User: My starting design is a 77-residue minibinder against a glycosyl transferase family 28 C-terminal domain-containing protein from Salinicola. How does it sit?

Target: MIFLTAGGQLPFDRLAEVALEGARSLPEEPVIYQAGPGGTAWFEHRDVPANLAVEEFMEVGRHRKLMVEARWVVSHAGMGSLLPLLEQARPVLVFPRLKRYREHRNDHQLDTAIAMRERFGLAFYTESQALISQLAQTLSATDDSKLELIERRREEFGHRLQGMLESRVR

Starting design: SRFDEIKRILEKGLGERAEKYPEEADKIADKLADIQDFLTDKKFQASGTEEYEEYEDLLESVKEIYERVEKIVKENQ

Backbone model:
């Protein structure tokens, strides 16, 4: 199963496209897209394949279950979404919101994605077609070497979470 | 609530700072946008718990500060 999460307060139509085209490319794969506030509107006039479930909001228990069960989690590059995935060593592909698409005020999600690649080896994509191609592969997303790297760095997460709110104040 | 001190820190360190130093307002607005993104994720993940209302309350305070700071940004263009 593939789980995609948009997070965020703004529409993320590029990720909605990834969810739709990913589901079409893998008709036997369950695909679940947490679209965020107003994110279901993009689908209203499109054919949604039977293997794609689009949910605007999601209970915490269901969100956790999908994070554990997914062979790929596709996440926007918000630290609120990425930190739990890293703490649980989940197979994540990062798709940052970009200022040029008016998905965020700035490009700090791109900076976060670069930092997560450098620090934890997390793959990120800025083009939807490259990410769709990655999802269409049938091989496991989790690499043992990437998992080991994530595990070696997971003790740093608690310190970084606390520091992130403090740095945003300054 | 447990977030009352955080609200005061955000008001003083970001809201009041942008008013005192308008040349920093654009950078402060960037920080507030990132904080809103983070809190939105945390609020969503807390759905069905007591924490949901606390995150929502904090997020509303951040949004109010953000709107004031964005007004300063526009006035300095």
């Amino acid at each position: 199963m593939i789980f995609l999460t948009a997070g965020g307060q703004l529409p993320f139509d590029r990720l909605a496209e990834v969810a739709l085209e990913g589901a079409r490319s893998l008709p036997e794969e369950p695909v679940i897209y947490q679209a965020g506030p107003g994110g279901t509107a993009w689908f209203e006039h499109r054919d949604v394949p039977a293997n794609l479930a689009v949910e605007e909001f999601m209970e915490v228990g269901r969100h956790r279950k999908l994070m554990v069960e997914a062979r790929w989690v596709v996440s926007h590059a918000g630290m609120g979404s990425l930190l739990p995935l890293l703490e649980q060593a989940r197979p994540v592909l990062v798709f940052p919101r970009l200022k040029r698409y008016r998905e965020h005020r700035n490009d700090h999600q791109l900076d976060t994605a670069i930092a997560m690649r450098e620090r934890f080896g997390l793959a990120f994509y800025t083009e939807s077609q490259a990410l769709i191609s990655q999802l269409a592969q049938t091989l496991s997303a989790t690499d043992d070497s990437k998992l080991e790297l994530i595990e070696r760095r997971r003790e740093e997460f608690g310190h970084r979470l606390q520091g992130m709110l403090e740095s945003r104040v300054r | 609530s447990r977030f009352d001190e955080i609200k005061r820190i955000l008001e003083k360190g970001l809201g009041e700072r942008a008013e005192k130093y308008p040349e920093e307002a654009d950078k402060i607005a960037d920080k507030l946008a990132d904080i809103q993104d983070f809190l939105t994720d945390k609020k969503f993940q807390a759905s069905g718990t007591e924490e949901y209302e606390e995150y929502e309350d904090l997020l509303e305070s951040v949004k109010e500060i953000y709107e004031r700071v964005e007004k300063i940004v526009k006035e300095n263009q």

Expert: Every structure and binding outcome here is a computational prediction, not a measurement. The binder docks mainly through helix 2. Its D26, A29, D30 and A33 gather around target R105, joined by Y66 and E70 from helix 3. Further along, binder D34, D37 and D41 hydrogen-bond to a polar stretch that includes target H108, Q109 and H76, while binder F44 rests against target Q34, F57, M58 and H63.

User: What does Q45L do in helix 2?

Expert: It is disfavored by the calculation. Binder Q45 hydrogen-bonds to the backbone of target G80, which a leucine side chain cannot do. That may be why the variant has no reliable placement. The starting design remains the incumbent, the best so far.

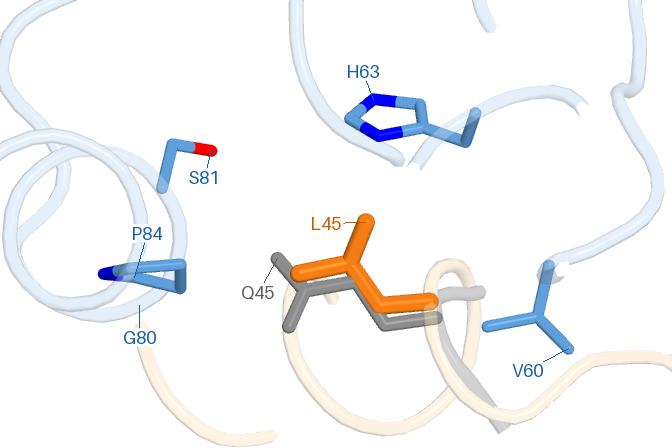
Q45L near target H63, G80 and S81, with the old side chain gray, the new one orange and target residues blue. The close-ups each come from a single predicted structure, whose polar contacts are dashed; the description keeps to bonds found in a majority of the models.

User: What about D26E with Q45E, both in helix 2?

Expert: The pair is predicted to be severely damaging. In the incumbent, D26 forms a salt bridge and a backbone hydrogen bond with target R105, and Q45 bonds to target G80. One replacement lengthens an acid and the other adds a charge, but the docking becomes uncertain and their effects cannot be separated.

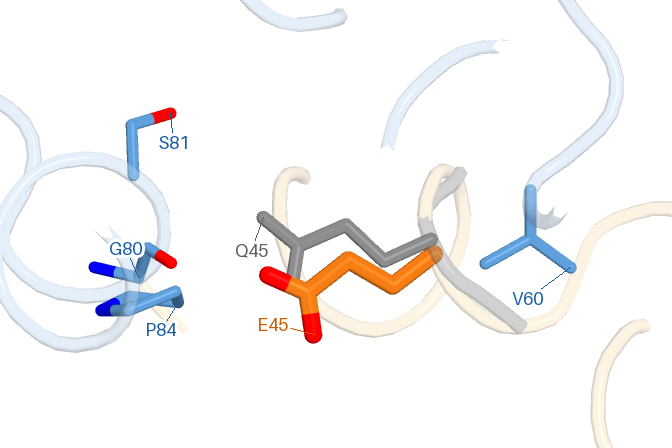
Q45E beside target V60, G80, S81 and P84.

User: And D34Y with F44I, on the same helix?

Expert: This is a better predicted binder and becomes the incumbent. Binder position 34 trades hydrogen bonds to target N106 and H108 for ring packing against M79 and H108. The smaller I44 meets target G7 and H63. The pose also shifts, so binder D37 reaches target H104 and bonds to H108, while binder D41 loses a bond to target S81. Either replacement could drive the gain.

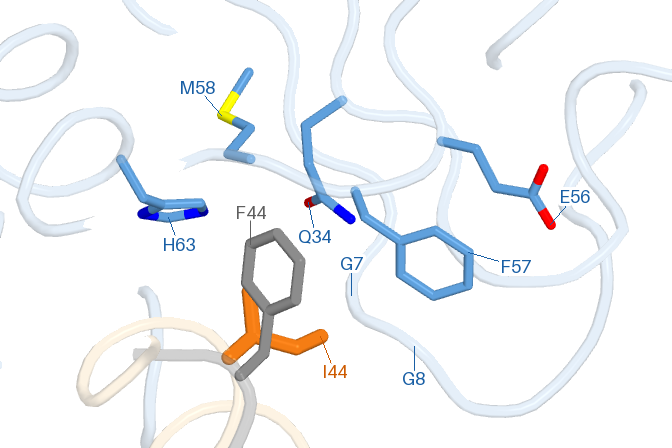
F44I among target G7, Q34, F57, M58 and H63.

User: How do A33F in helix 2 and Y66R in helix 3 fare?

Expert: By the model, the variant is far less likely to bind. Both original residues lie against target R105, and no dependable pose emerges without them. Phenylalanine may crowd that arginine, or the new positive charge may repel it.

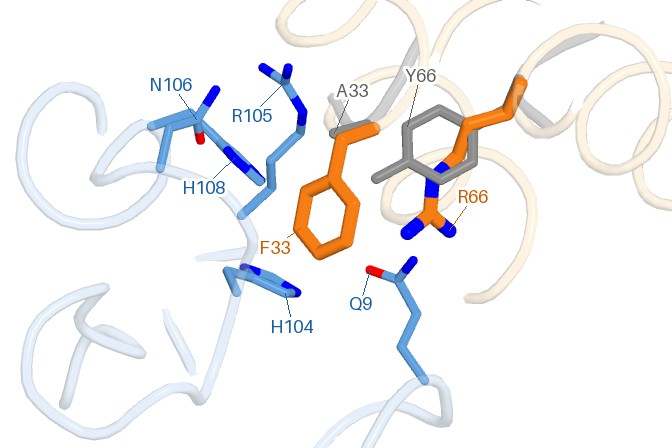
A33F and Y66R overlaid on the incumbent's pose, near target H104, R105 and H108.

User: What happens with S47V, in the loop after helix 2?

Expert: The calculation favors it, and it is carried forward. Serine hydrogen-bonds to the backbone of target M58. Valine instead nestles against target F57, M58 and E59 and makes a main-chain hydrogen bond with V60, which binder T49 now touches too. A larger side chain seems to seat the loop against this partly nonpolar patch.

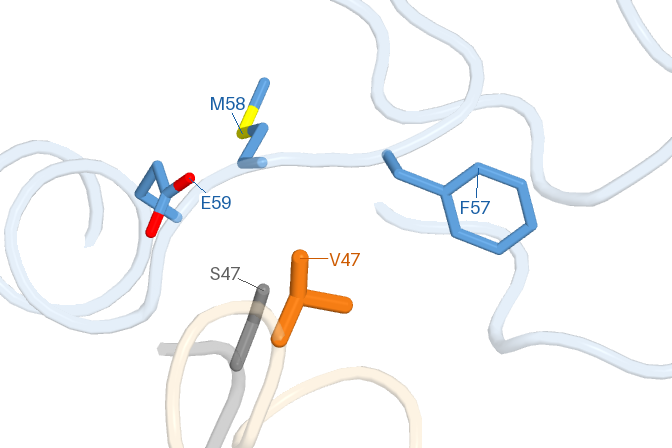
S47V beside target F57, M58 and E59.

User: What of D37N in helix 2?

Expert: It is strongly disfavored. Binder D37 fits among target Q9, H104 and H108, hydrogen-bonding to H108 and Q109. Asparagine has nearly the same shape, yet the variant cannot be placed with confidence. The site probably needs the negative charge, or two oxygens that accept hydrogen bonds.

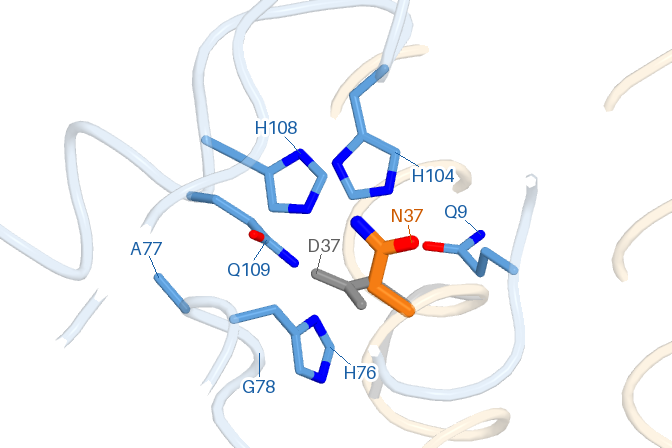
D37N overlaid on the incumbent's pose, with target Q9, H104, H108 and Q109.

User: And Y34Q in the binder?

Expert: That gives a much poorer predicted binder, with no settled pose. Tyrosine lies against target M79 and H108, and a flexible amide presumably cannot replace its broad aromatic face.

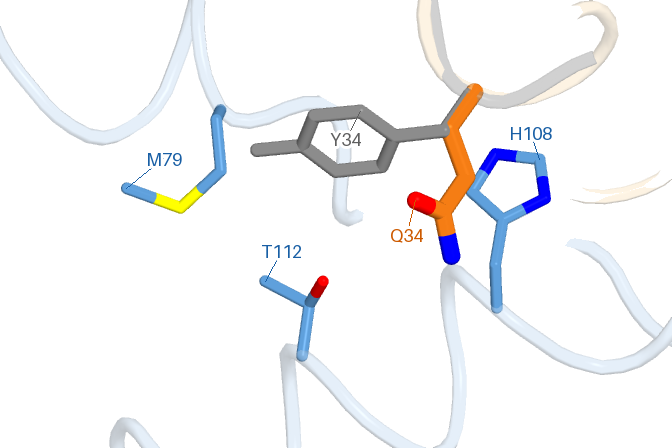
Y34Q overlaid on the incumbent's pose, near target M79, H108 and T112.

User: Suppose D37N comes together with Q45S?

Expert: The combination is predicted to be very damaging. Binder Q45 touches target H63 and bonds to the G80 backbone, a distance serine may not span. The docking is unresolved, though, and D37N alone is already severe, so this says little about serine.

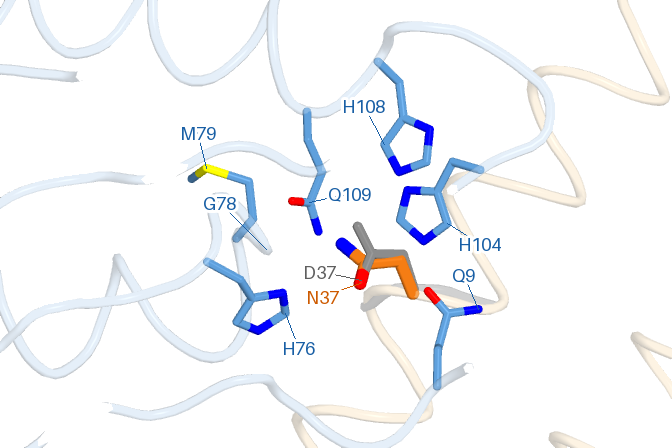
D37N overlaid on the incumbent's pose, among target H76, H104, H108 and Q109.

User: How about V47S in the loop with E70D in helix 3?

Expert: The calculation heavily disfavors them. Serine only grazes target M58, V60 and G61, giving up valine's packing and main-chain bond. The shorter acid at binder position 70 loses the salt bridge to target R105, and binder D26 loses its backbone bond to that arginine. Both ends of the interface loosen, so both replacements may contribute.

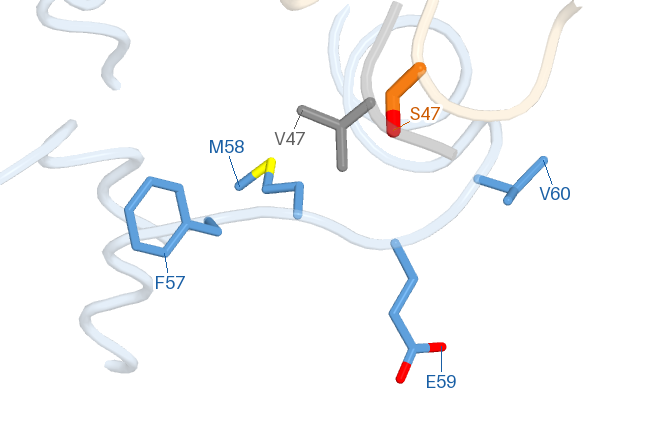
V47S alongside target F57, M58, E59 and V60.

User: What does Q45E do alone?

Expert: It makes binding far less likely, by the model. Glutamine can donate a hydrogen bond to the backbone carbonyl of target G80, whereas glutamate has no donor and brings a charge. No trustworthy pose results. Like leucine's outcome, this suggests that the donor matters.

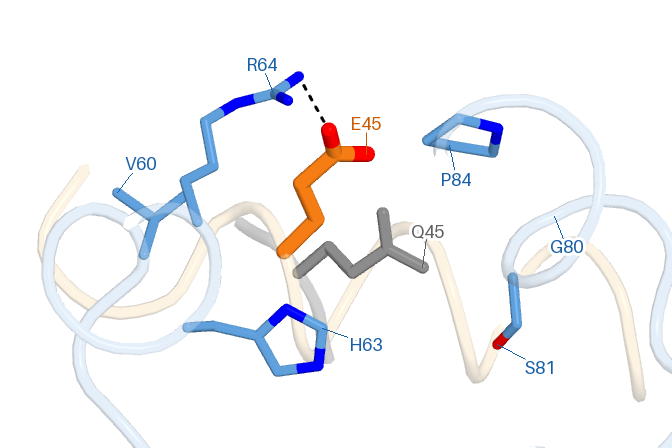
Q45E near target H63, R64, G80 and S81.

User: And D41H in helix 2?

Expert: This variant is a far poorer predicted binder. Binder D41 tucks against target G80 and hydrogen-bonds to H76 and S81, including the S81 backbone. A bulky ring probably cannot reproduce the compact carboxylate's network, although the variant's own placement is too uncertain to tell.

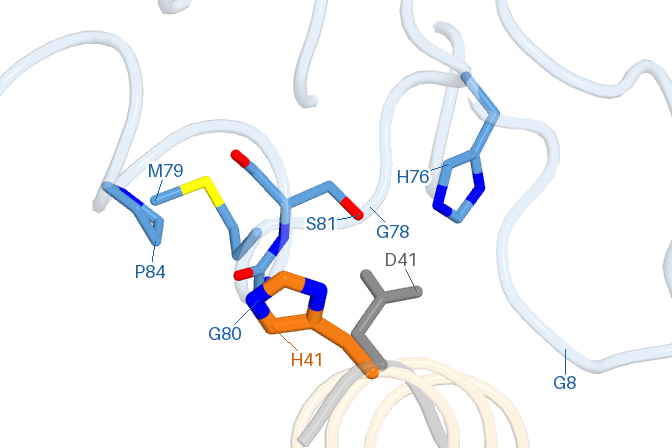
D41H overlaid on the incumbent's pose, with target H76, G78, G80 and S81.

User: What about F38S, one turn earlier?

Expert: Heavy damage is predicted. Binder F38 covers target M79 and G80. Serine offers little nonpolar surface for that job, which may explain why no convincing arrangement appears.

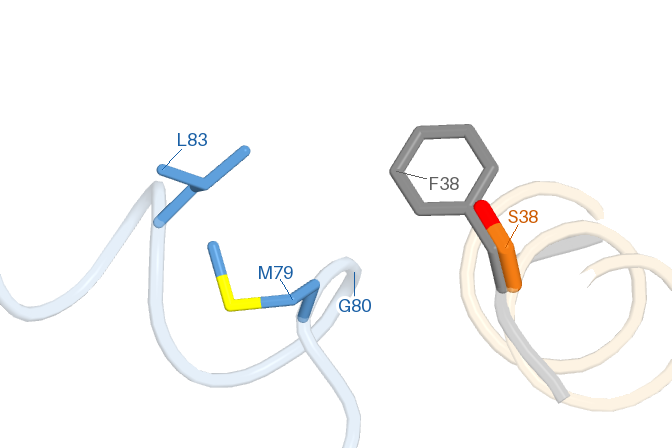
F38S overlaid on the incumbent's pose, near target M79, G80 and L83.

User: How does T40G fare in helix 2?

Expert: It is predicted to be advantageous and joins the incumbent. Threonine presses on target G8 and Q9, which glycine hardly reaches. Binder K43 now bonds to the target G8 backbone and binder D37 to target H104, though binder D41 swaps a bond to target S81 for packing. Glycine usually costs helix stability, but here the room it frees may let its neighbors engage.

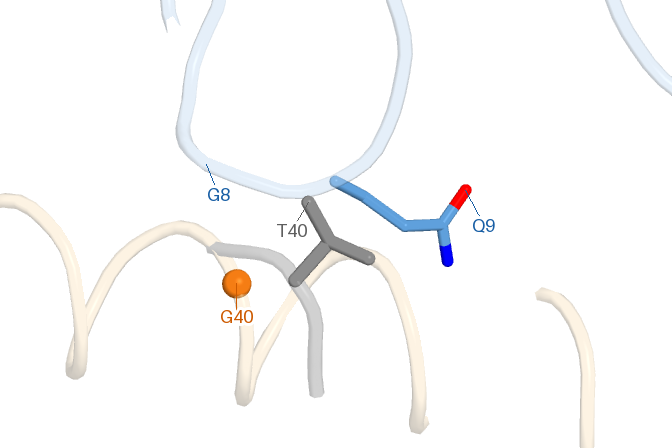
T40G opposite target G8 and Q9.

User: What about I44N in helix 2 with L59F in helix 3?

Expert: The pair is favored by the calculation, and both are kept. Binder N44 stays against target G7 and G8 and hydrogen-bonds to target Q34, where isoleucine only packs. Binder F59 reaches target Q9, while leucine has no lasting contact. Either gain could outweigh binder Y34 and F38 slipping off target M79.

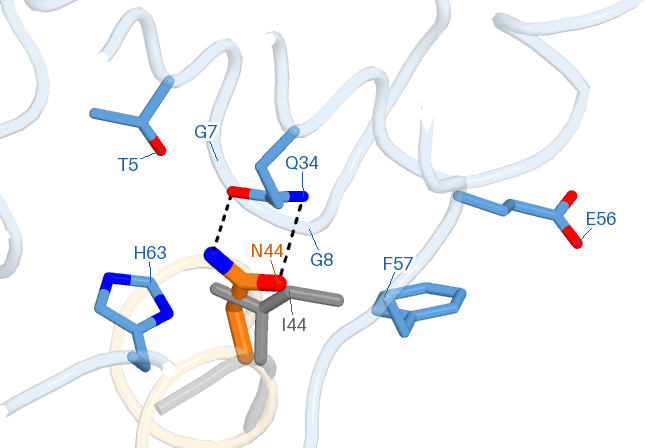
I44N among target G7, G8, Q34 and F57.

User: And Y34W with E70L?

Expert: They are predicted to be tolerated, with no clear change, so the incumbent stays. Tryptophan extends from target H108 to M79, L165 and R168, and binder L10 meets target V169. Leucine, however, gives up the salt bridge to target R105. A gain and a loss may cancel, or both may be small.

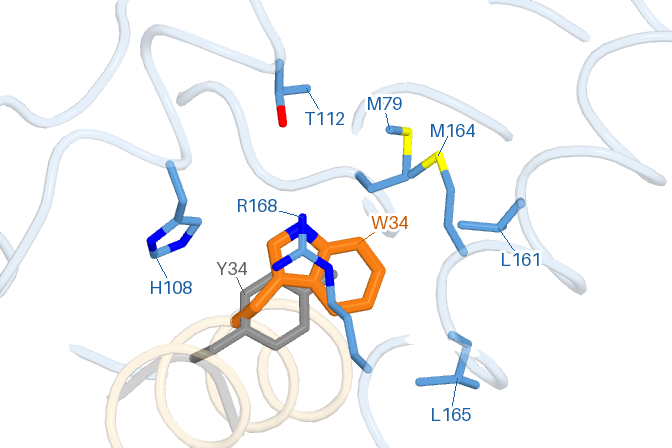
Y34W with target M79, H108, L165 and R168.

User: What do A33G and F59N do together?

Expert: They make a poorer predicted binder. Binder position 33 trades packing against target R105 for a backbone hydrogen bond to H108, and binder position 59 trades packing against target Q9 for a hydrogen bond to it. The new bonds may not repay the lost nonpolar contact, and glycine may loosen the helix.

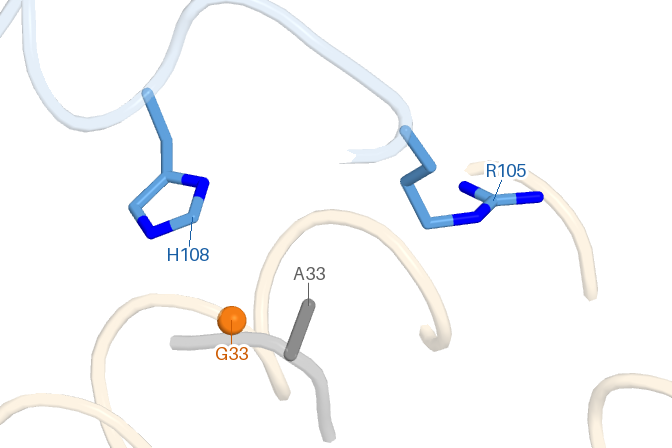
A33G beside target R105 and H108.

User: How about V47H in the loop?

Expert: By the model, it is about equally likely to bind, and valine stays. Histidine loses contact with target M58 and E59 but keeps the F57 packing and the main-chain bond to V60, suggesting that those matter most here.

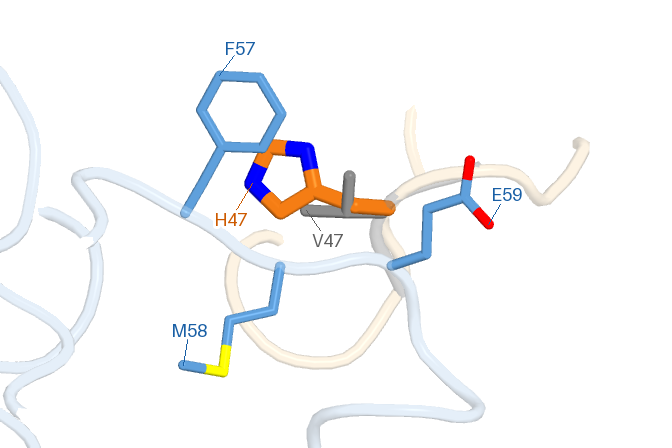
V47H next to target F57, M58 and E59.

User: And F38N with F59L?

Expert: The calculation disfavors this variant. Asparagine scarcely meets target G80, where phenylalanine rests, and leucine lets go of target Q9. Binder Q36 gains a hydrogen bond to that glutamine, apparently too little to compensate. The cost of losing each ring is not separated.

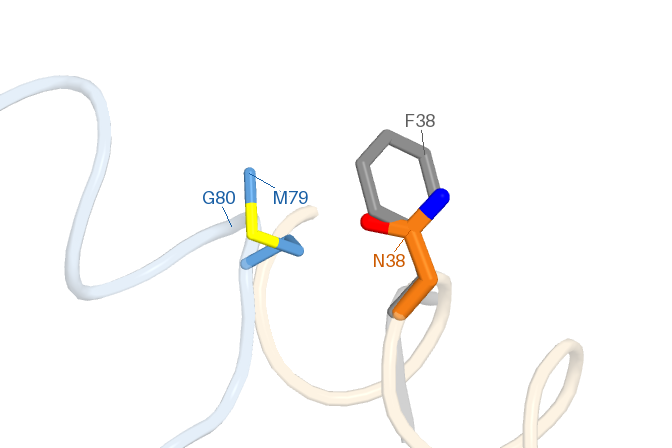
F38N near target M79 and G80.

User: Which design comes out best, and what does this target want?

Expert: The best carries D34Y, T40G, F44N, S47V and L59F. It is a far better predicted binder than the start, with a confidently modelled interface.

Final design: SRFDEIKRILEKGLGERAEKYPEEADKIADKLAYIQDFLGDKKNQAVGTEEYEEYEDLFESVKEIYERVEKIVKENQ

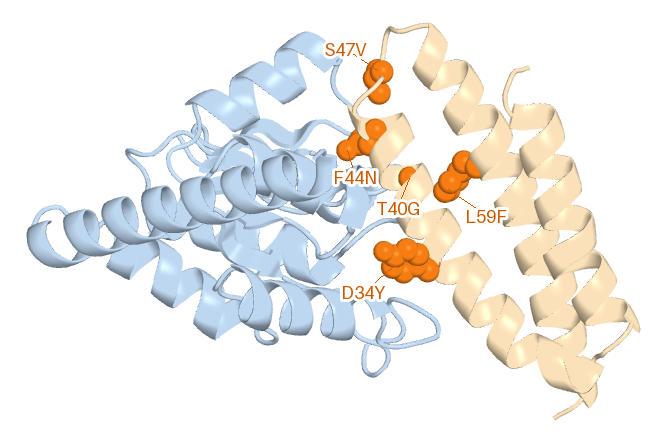
The final complex, with the target pale blue, the binder pale orange and side chains that differ from the start as orange spheres.

The predictions favor a precise polar core on binder helix 2: aspartate at 37 for target H108 and Q109, aspartate at 41 for target H76, G80 and S81, and glutamine at 45 for the target G80 backbone. Beside it, they favor aromatic rings at binder positions 34 and 38, over target H108 and G80, and glycine rather than threonine at binder position 40.

At one end, binder position 47 suits valine or histidine lying against target F57. At the other, binder D26, D30 and E70 pair with target R105, while binder A29, A33 and Y66 flank it. Binder N44 and F59 are favored as a pair, facing target Q34 and Q9.

The predictions argue against swapping acid and amide at binder positions 37 and 45, putting histidine at 41, or exchanging the rings at 34 and 38 for smaller polar groups. Adding bulk and positive charge around target R105 also looks harmful, though that rests on a combined replacement.